Researcher: What surface does the binder cover?

Modeller: A mostly helical patch on a lysozyme from Burkholderiales, where hydrophobic side chains lie among polar and positively charged ones. The structures are computed, and every verdict on binding is a prediction from a modelled interface, with nothing measured.

Researcher: The target sequence is MKAALELLVSLIMRFEGCRLKAYRDVRGIWTIGWGETAGVKEGMVWTQAQADAVLRMRVSQFLLGVYKRAPMLWLEPPERAAACGSLAYNIGLGAFNASTVKRKTNSGEWELAANAFLLWNKSGGRVVNGLTLRRRRERGFYLSAGG

The starting binder, a 72-residue minibinder, is MKKKELKLLTKEEKKIVKDFSPKQKKVLSKAVDAVVNKKFLLGDFPELEDFSEKARDKFMDIIERLFDKYQK

Co-folded model of the target and the binder:
Amino acid sequence: MKAALELLVSLIMRFEGCRLKAYRDVRGIWTIGWGETAGVKEGMVWTQAQADAVLRMRVSQFLLGVYKRAPMLWLEPPERAAACGSLAYNIGLGAFNASTVKRKTNSGEWELAANAFLLWNKSGGRVVNGLTLRRRRERGFYLSAGG
Amino acid sequence: MKKKELKLLTKEEKKIVKDFSPKQKKVLSKAVDAVVNKKFLLGDFPELEDFSEKARDKFMDIIERLFDKYQK
Repeated sequence: MKAALELLVSLIMRFEGCRLKAYRDVRGIWTIGWGETAGVKEGMVWTQAQADAVLRMRVSQFLLGVYKRAPMLWLEPPERAAACGSLAYNIGLGAFNASTVKRKTNSGEWELAANAFLLWNKSGGRVVNGLTLRRRRERGFYLSAGG
Repeated sequence: MKKKELKLLTKEEKKIVKDFSPKQKKVLSKAVDAVVNKKFLLGDFPELEDFSEKARDKFMDIIERLFDKYQK
């Protein structure tokens, strides 16, 4: 679990920008740090250390939620859990729970689960190239577990 | 578990915790404290790998509910 936490932290840092002053995202939601929105208000300012600490706590929450929904991952290498965690961080645990990624992971169908990441590449009903690229990297990480 | 931590549990969760071993209760107490104080790190709980699947599932249900309460 510690290895999966560290892998997921590095994935999120690769995919997300970090901003230390609260800003409104494209949807108008107050956001700070590595993408945190909970309790974020105009004028909020963090240190880098605060942003990193909140990310680690948030990542732990999403990983716990992933392991709860996909318990087969307890038997798998940490890369597989981290890839699922990165997906869930981006799309939400509810969407992950409804996903083919979750179902195929729990049935041990690793390649089908990995390919199902690619389905999660839309925003507002349109394919977004940045999401497609992110899903491909997460898929590669999911399959890198060789294990 | 401490009485103040037990107050954070639902009636159903308290029944579940009665079936936990003393070791599992200590791990849960540590995890509850960490969530309430916004310091929960999943890597701090390696003992979960040694829980039965049933005990682990119940543990995670409790912790996830507390996340939802203190995340907002």

Does L to S at binder position 42 help or hurt?

Modeller: It hurts badly in the prediction. This loop leucine nestles against target M1, S60, L63, L64 and Y67, and its backbone hydrogen-bonds to S60. The mutant cannot be placed reliably, probably because small, polar serine leaves that largely hydrophobic surface uncovered.

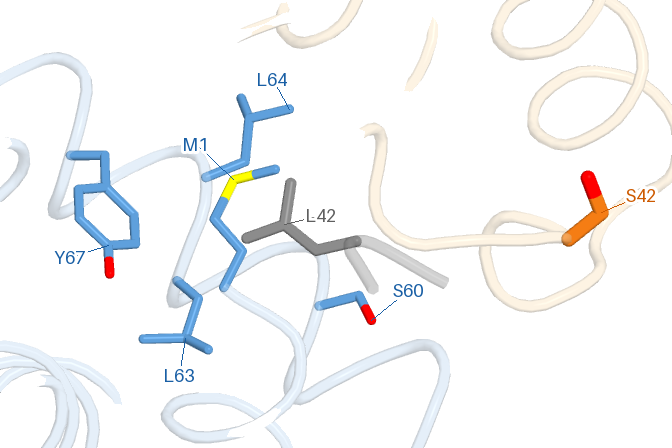
L to S at 42 on the earlier design's pose, with the old side chain gray, the new one orange, and target M1, S60, L63, L64 and Y67 blue. In every panel, a dashed line is a polar contact in that particular model; the text goes by what most predictions agree on, which may be fewer bonds.

Researcher: Suppose I claim that L to Y at 48 improves predicted binding. Do you agree?

Modeller: I disagree; it is predicted to bind worse. From helix 4, either side chain reaches target M1 and W74. Binder F67 gains target M57, but binder R56 loses W74, so the bulkier ring may disturb its neighbours.

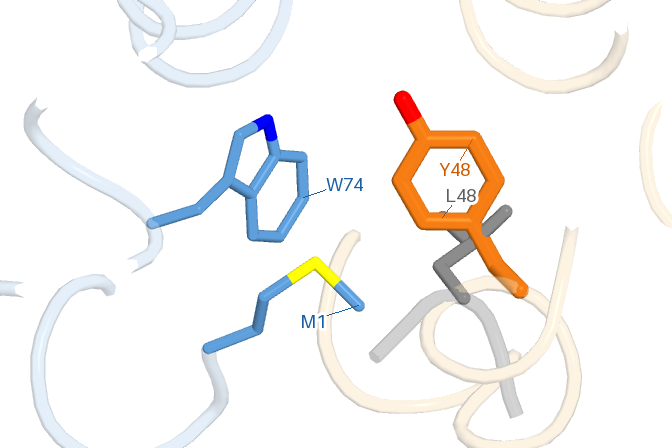
L to Y at 48, with target M1 and W74.

Researcher: With I to A at 63, is the mutant modelled as stronger or weaker than the running best?

Modeller: Weaker. The isoleucine, in helix 5, rests against target L64. Alanine only grazes it, presumably too short to supply the same hydrophobic contact.

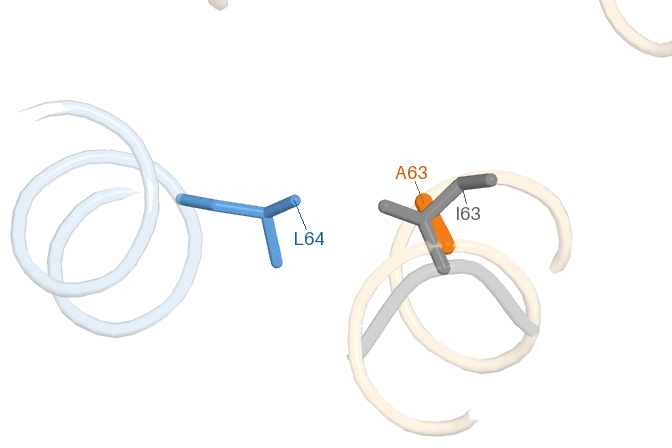
I to A at 63, with target L64.

Researcher: Do K to E at 38 and F to M at 40 together help or hurt?

Modeller: They hurt predicted binding greatly. Both sit in a loop, where K38 brushes target M57 and F40 lies against target S60 and L64. The mutant has no dependable placement, and this pair cannot separate the charge reversal from the loss of the ring.

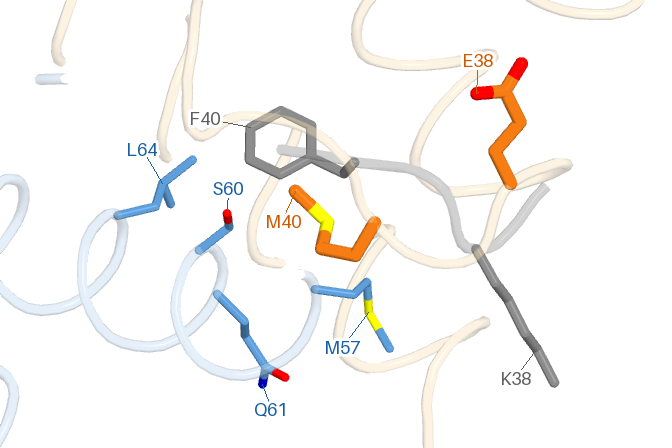
K to E at 38 and F to M at 40 on the earlier design's pose, with target M57, S60, Q61 and L64.

Researcher: My claim is that Q to N at 71 gives a better predicted binder. Agree?

Modeller: Agreed, it is expected to bind better and becomes the running best. Near the binder's C-terminus, the glutamine only skims target A38, R58 and Q61. With asparagine there is a backbone hydrogen bond to R58, and binder F67 gains target M57. The shorter side chain may let this end settle closer.

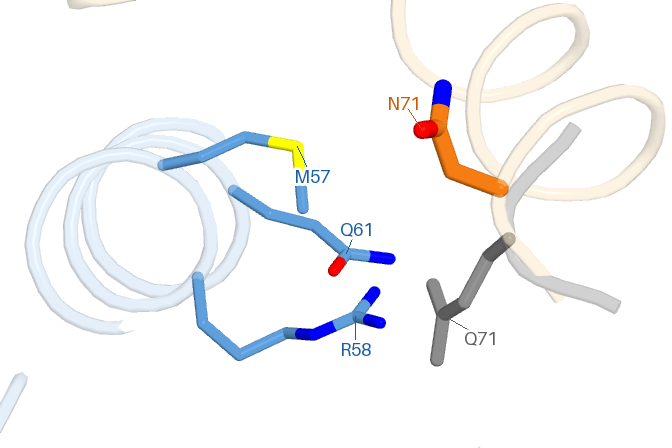
Q to N at 71, with target M57, R58 and Q61.

Researcher: Is the mutant with F to I at 40 stronger or weaker?

Modeller: Far weaker, by prediction. The phenylalanine covers target S60 and L64, and with isoleucine no trustworthy arrangement emerges. Hydrophobicity alone seems insufficient; the broad, flat ring probably matters.

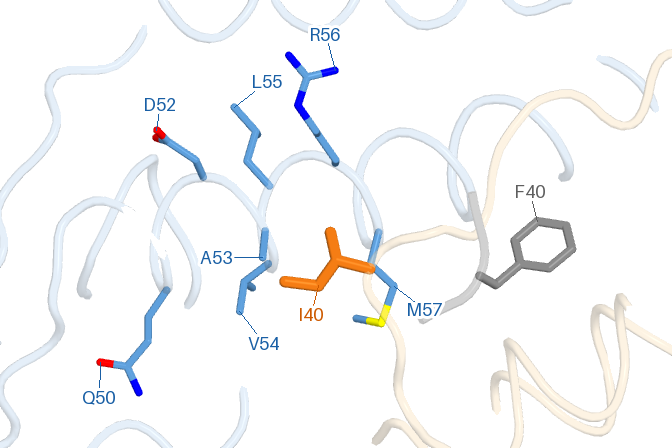
F to I at 40 on the earlier design's pose, with target residues including A53, R56 and M57.

Researcher: Does L to I at 41 help or hurt?

Modeller: It helps in the model, and is carried forward alongside N71. The loop leucine leans on target R56, while isoleucine touches both R56 and M57. Branching nearer the backbone plausibly presents the same hydrophobic bulk at a better angle.

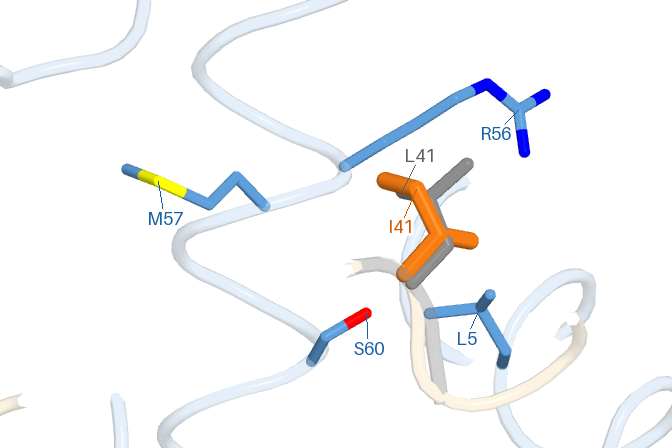
L to I at 41, with target L5, R56, M57 and S60.

Researcher: Say F to H at 67 beats the running best in predicted binding. Agree or disagree?

Modeller: Disagree; it is predicted to bind far worse. In helix 5, the phenylalanine spans target M57 and Q61. Histidine keeps only Q61, and its smaller, polar ring is likely a poor partner for methionine.

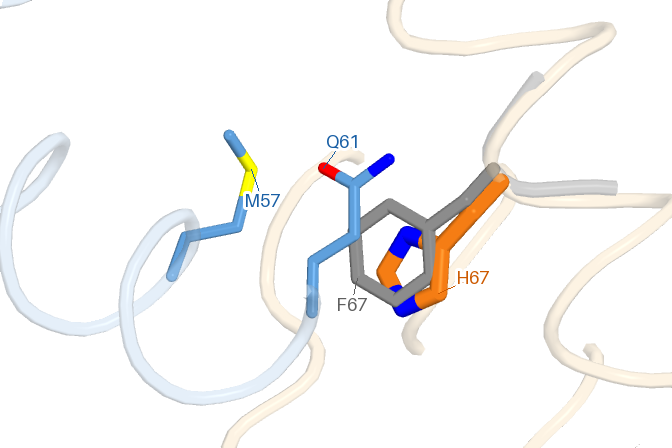
F to H at 67, with target M57 and Q61.

Researcher: Does R to V at binder position 56 make a stronger or weaker mutant?

Modeller: A much weaker one, as computed. This helix 5 arginine lies against target W74, which valine scarcely reaches. Binder E49 also loses its hydrogen bond to the target M1 backbone, and binder M60 loses target Y67. Arginine's length and charged, flat tip may suit the tryptophan ring.

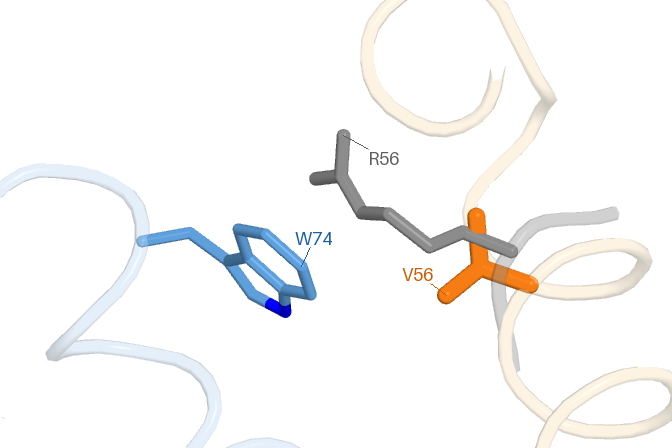
R to V at 56, with target W74.

Researcher: And does R to S at 56 help or hurt?

Modeller: The prediction is that it hurts severely. Where arginine meets target W74, serine leaves the binder's placement uncertain. Short side chains fare badly whether hydrophobic or polar, which suggests a need for reach, charge or both.

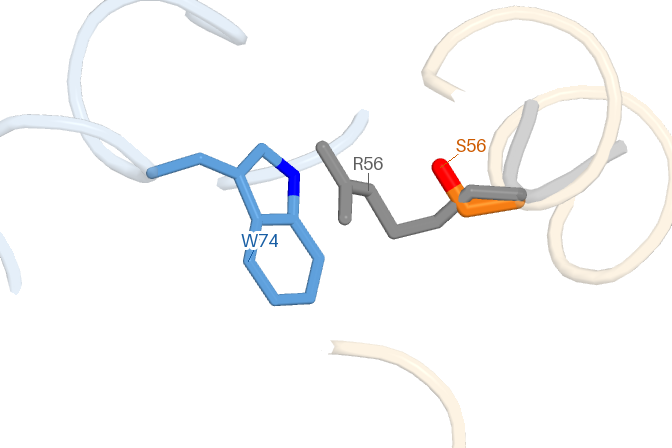
R to S at 56 on the earlier design's pose, with target W74.

Researcher: I propose that G in place of F at 67 improves predicted binding. Do you agree?

Modeller: No, modelled binding is worse. Glycine gives up target M57 and Q61, although binder E64 gains target L64 and binder N71 gains Q61. Those gains might explain why removing the ring costs less than histidine does.

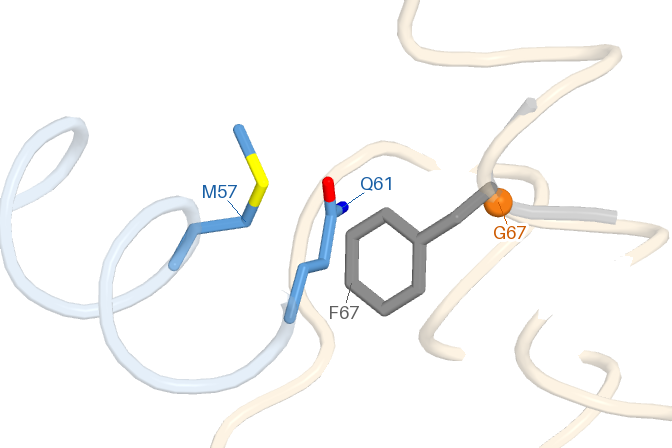
F to G at 67, with target M57 and Q61.

Researcher: With D to E at 57 and F to Y at 67, is the mutant stronger or weaker?

Modeller: Much weaker in the prediction. Binder D57, in helix 5, only brushes target K68 in the running best, and glutamate has no lasting contact. Tyrosine keeps target Q61 but trades the packing against M57 for a hydrogen bond to its backbone. That may be a poor exchange, though neither mutation is isolated.

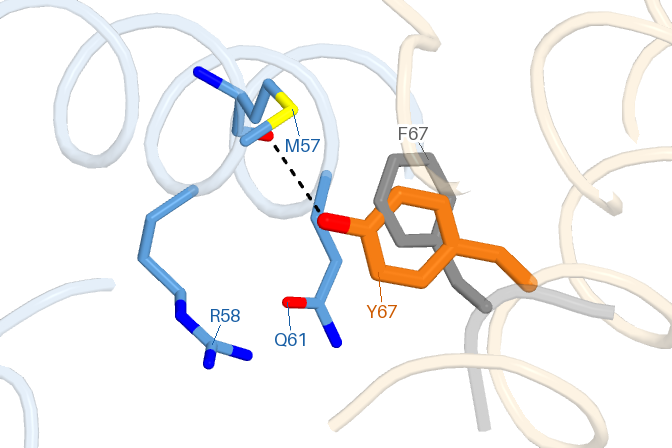
F to Y at 67, with target M57, R58 and Q61.

Researcher: Does D to E at 68 help or hurt?

Modeller: Neither; predicted binding is about level, so the running best stands. This helix 5 aspartate just skims target Q61, and glutamate makes no consistent contact. There seems little to lose here.

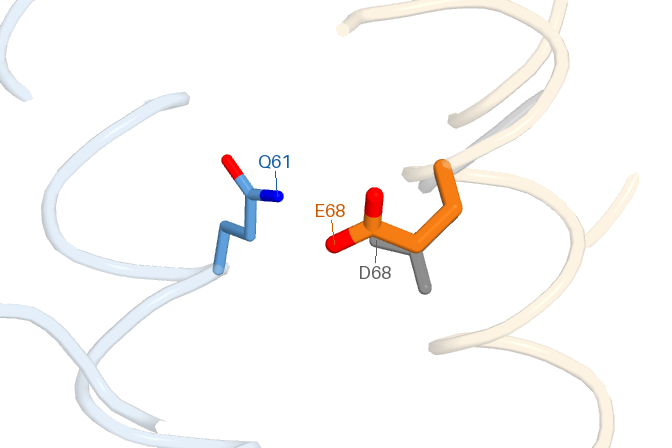
D to E at 68, with target Q61.

Researcher: I claim that L to F at 42 makes a better predicted binder. Agree?

Modeller: I disagree; it is computed to be about equal, and leucine stays. Phenylalanine retains the leucine's contacts, including the backbone hydrogen bond, and adds target W74. Binder E49 also comes to rest on target M1, and binder E64 on target L64. The site apparently accommodates a larger hydrophobic group, but the contacts don't explain the lack of gain.

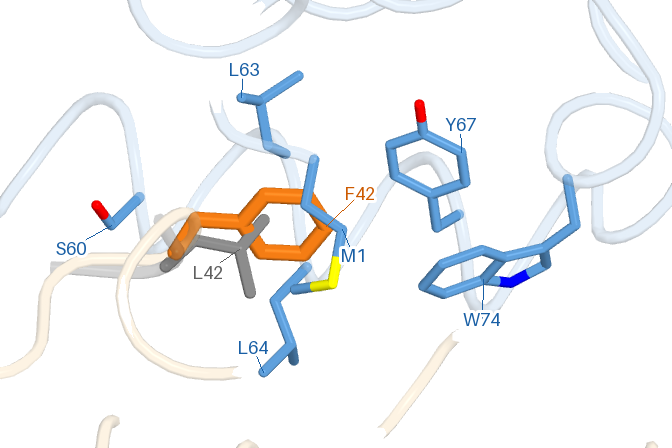
L to F at 42, with target M1, S60, L63, L64, Y67 and W74.

Researcher: Is the mutant with F to K at 40 and E to D at 64 stronger or weaker?

Modeller: It is predicted to be far weaker. Binder F40 covers target S60 and L64, and E64, in helix 5, forms a salt bridge with target R69. The mutant has no reliable placement. A charge beside the target's leucine or a shortened acid could each be responsible.

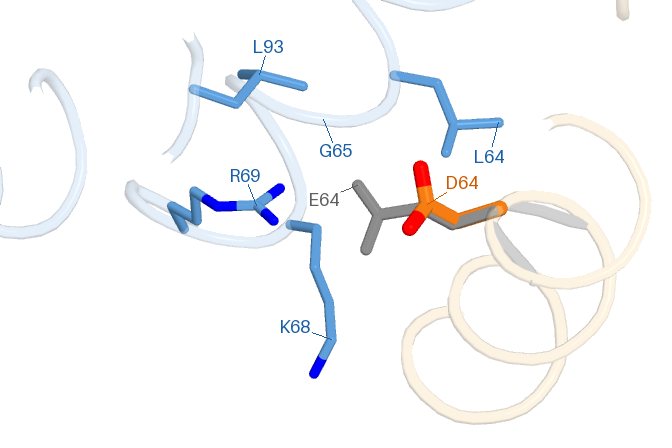
E to D at 64 on the earlier design's pose, with target L64, G65, K68, R69 and L93.

Researcher: Do L to I at 42 and S to D at 52 help or hurt?

Modeller: They help, as modelled, and both join the running best. Isoleucine exchanges target Y67 for L5, keeping M1, S60, L63, L64 and the backbone hydrogen bond. Binder E49 now rests on M1, while binder L48 leaves it. Loop position 52 has no persistent target contact either way. Repacking is a plausible cause, but neither mutation can be credited alone.

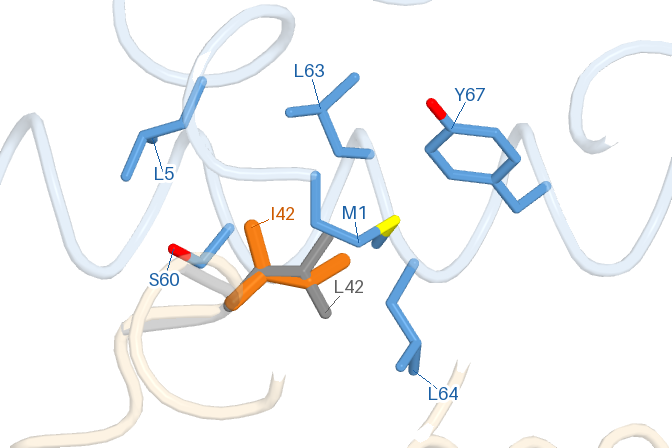
L to I at 42, with target M1, L5, S60, L63, L64 and Y67.

Researcher: Suppose I say that F to Q at 40 improves predicted binding. Agree or disagree?

Modeller: Disagree; it is expected to bind far worse. Without the ring against target S60 and L64, the binder's position again becomes uncertain. A flexible, polar amide seems no better a substitute than isoleucine.

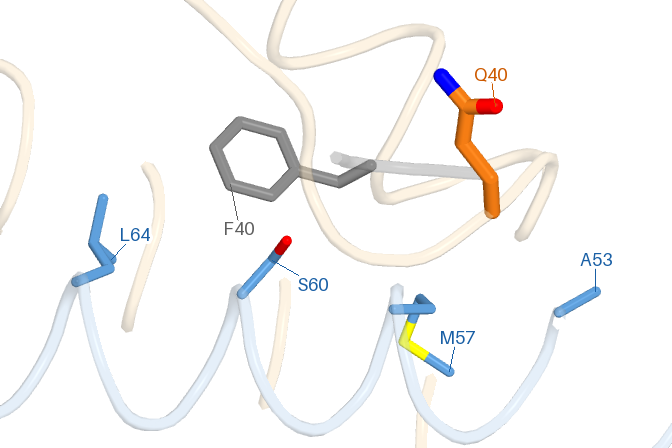
F to Q at 40 on the earlier design's pose, with target A53, M57, S60 and L64.

Researcher: Which design is best overall?

Modeller: The one carrying I41, I42, D52 and N71. It is predicted to bind far better than the start, with a confidently modelled interface. Its sequence is MKKKELKLLTKEEKKIVKDFSPKQKKVLSKAVDAVVNKKFIIGDFPELEDFDEKARDKFMDIIERLFDKYNK

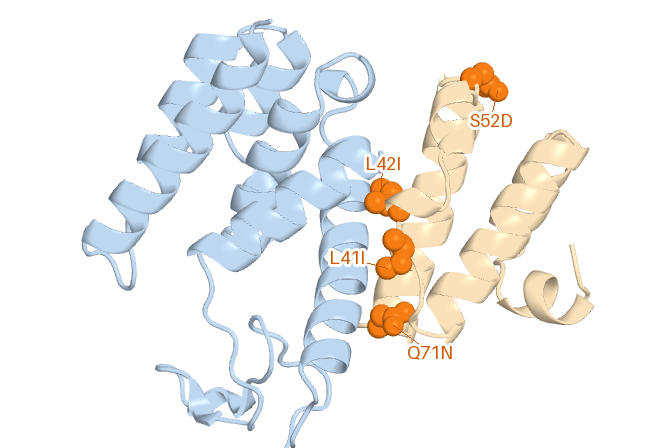
The final complex, with the target pale blue, the binder pale orange, and side chains that differ from the start as orange spheres.

Researcher: What does this target want from a binder?

Modeller: The predictions favor hydrophobic cover around target L64: phenylalanine at binder position 40, a substantial nonpolar side chain at 42 with its backbone bonded to target S60, and isoleucine at 63. Near target M57 they favor isoleucine at 41 and phenylalanine at 67, with asparagine at 71 for the backbone bond to target R58. Against target W74 they prefer arginine at 56 and leucine at 48.

Binder M60 also lies against target L64, Y67, K68 and W74, while binder D61 and E64 form salt bridges with target K68 and R69, though no mutant tests these separately. The changes to avoid, on these predictions, are replacing the phenylalanine at 40 or 67, shortening 56 or 63, serine at 42 and tyrosine at 48.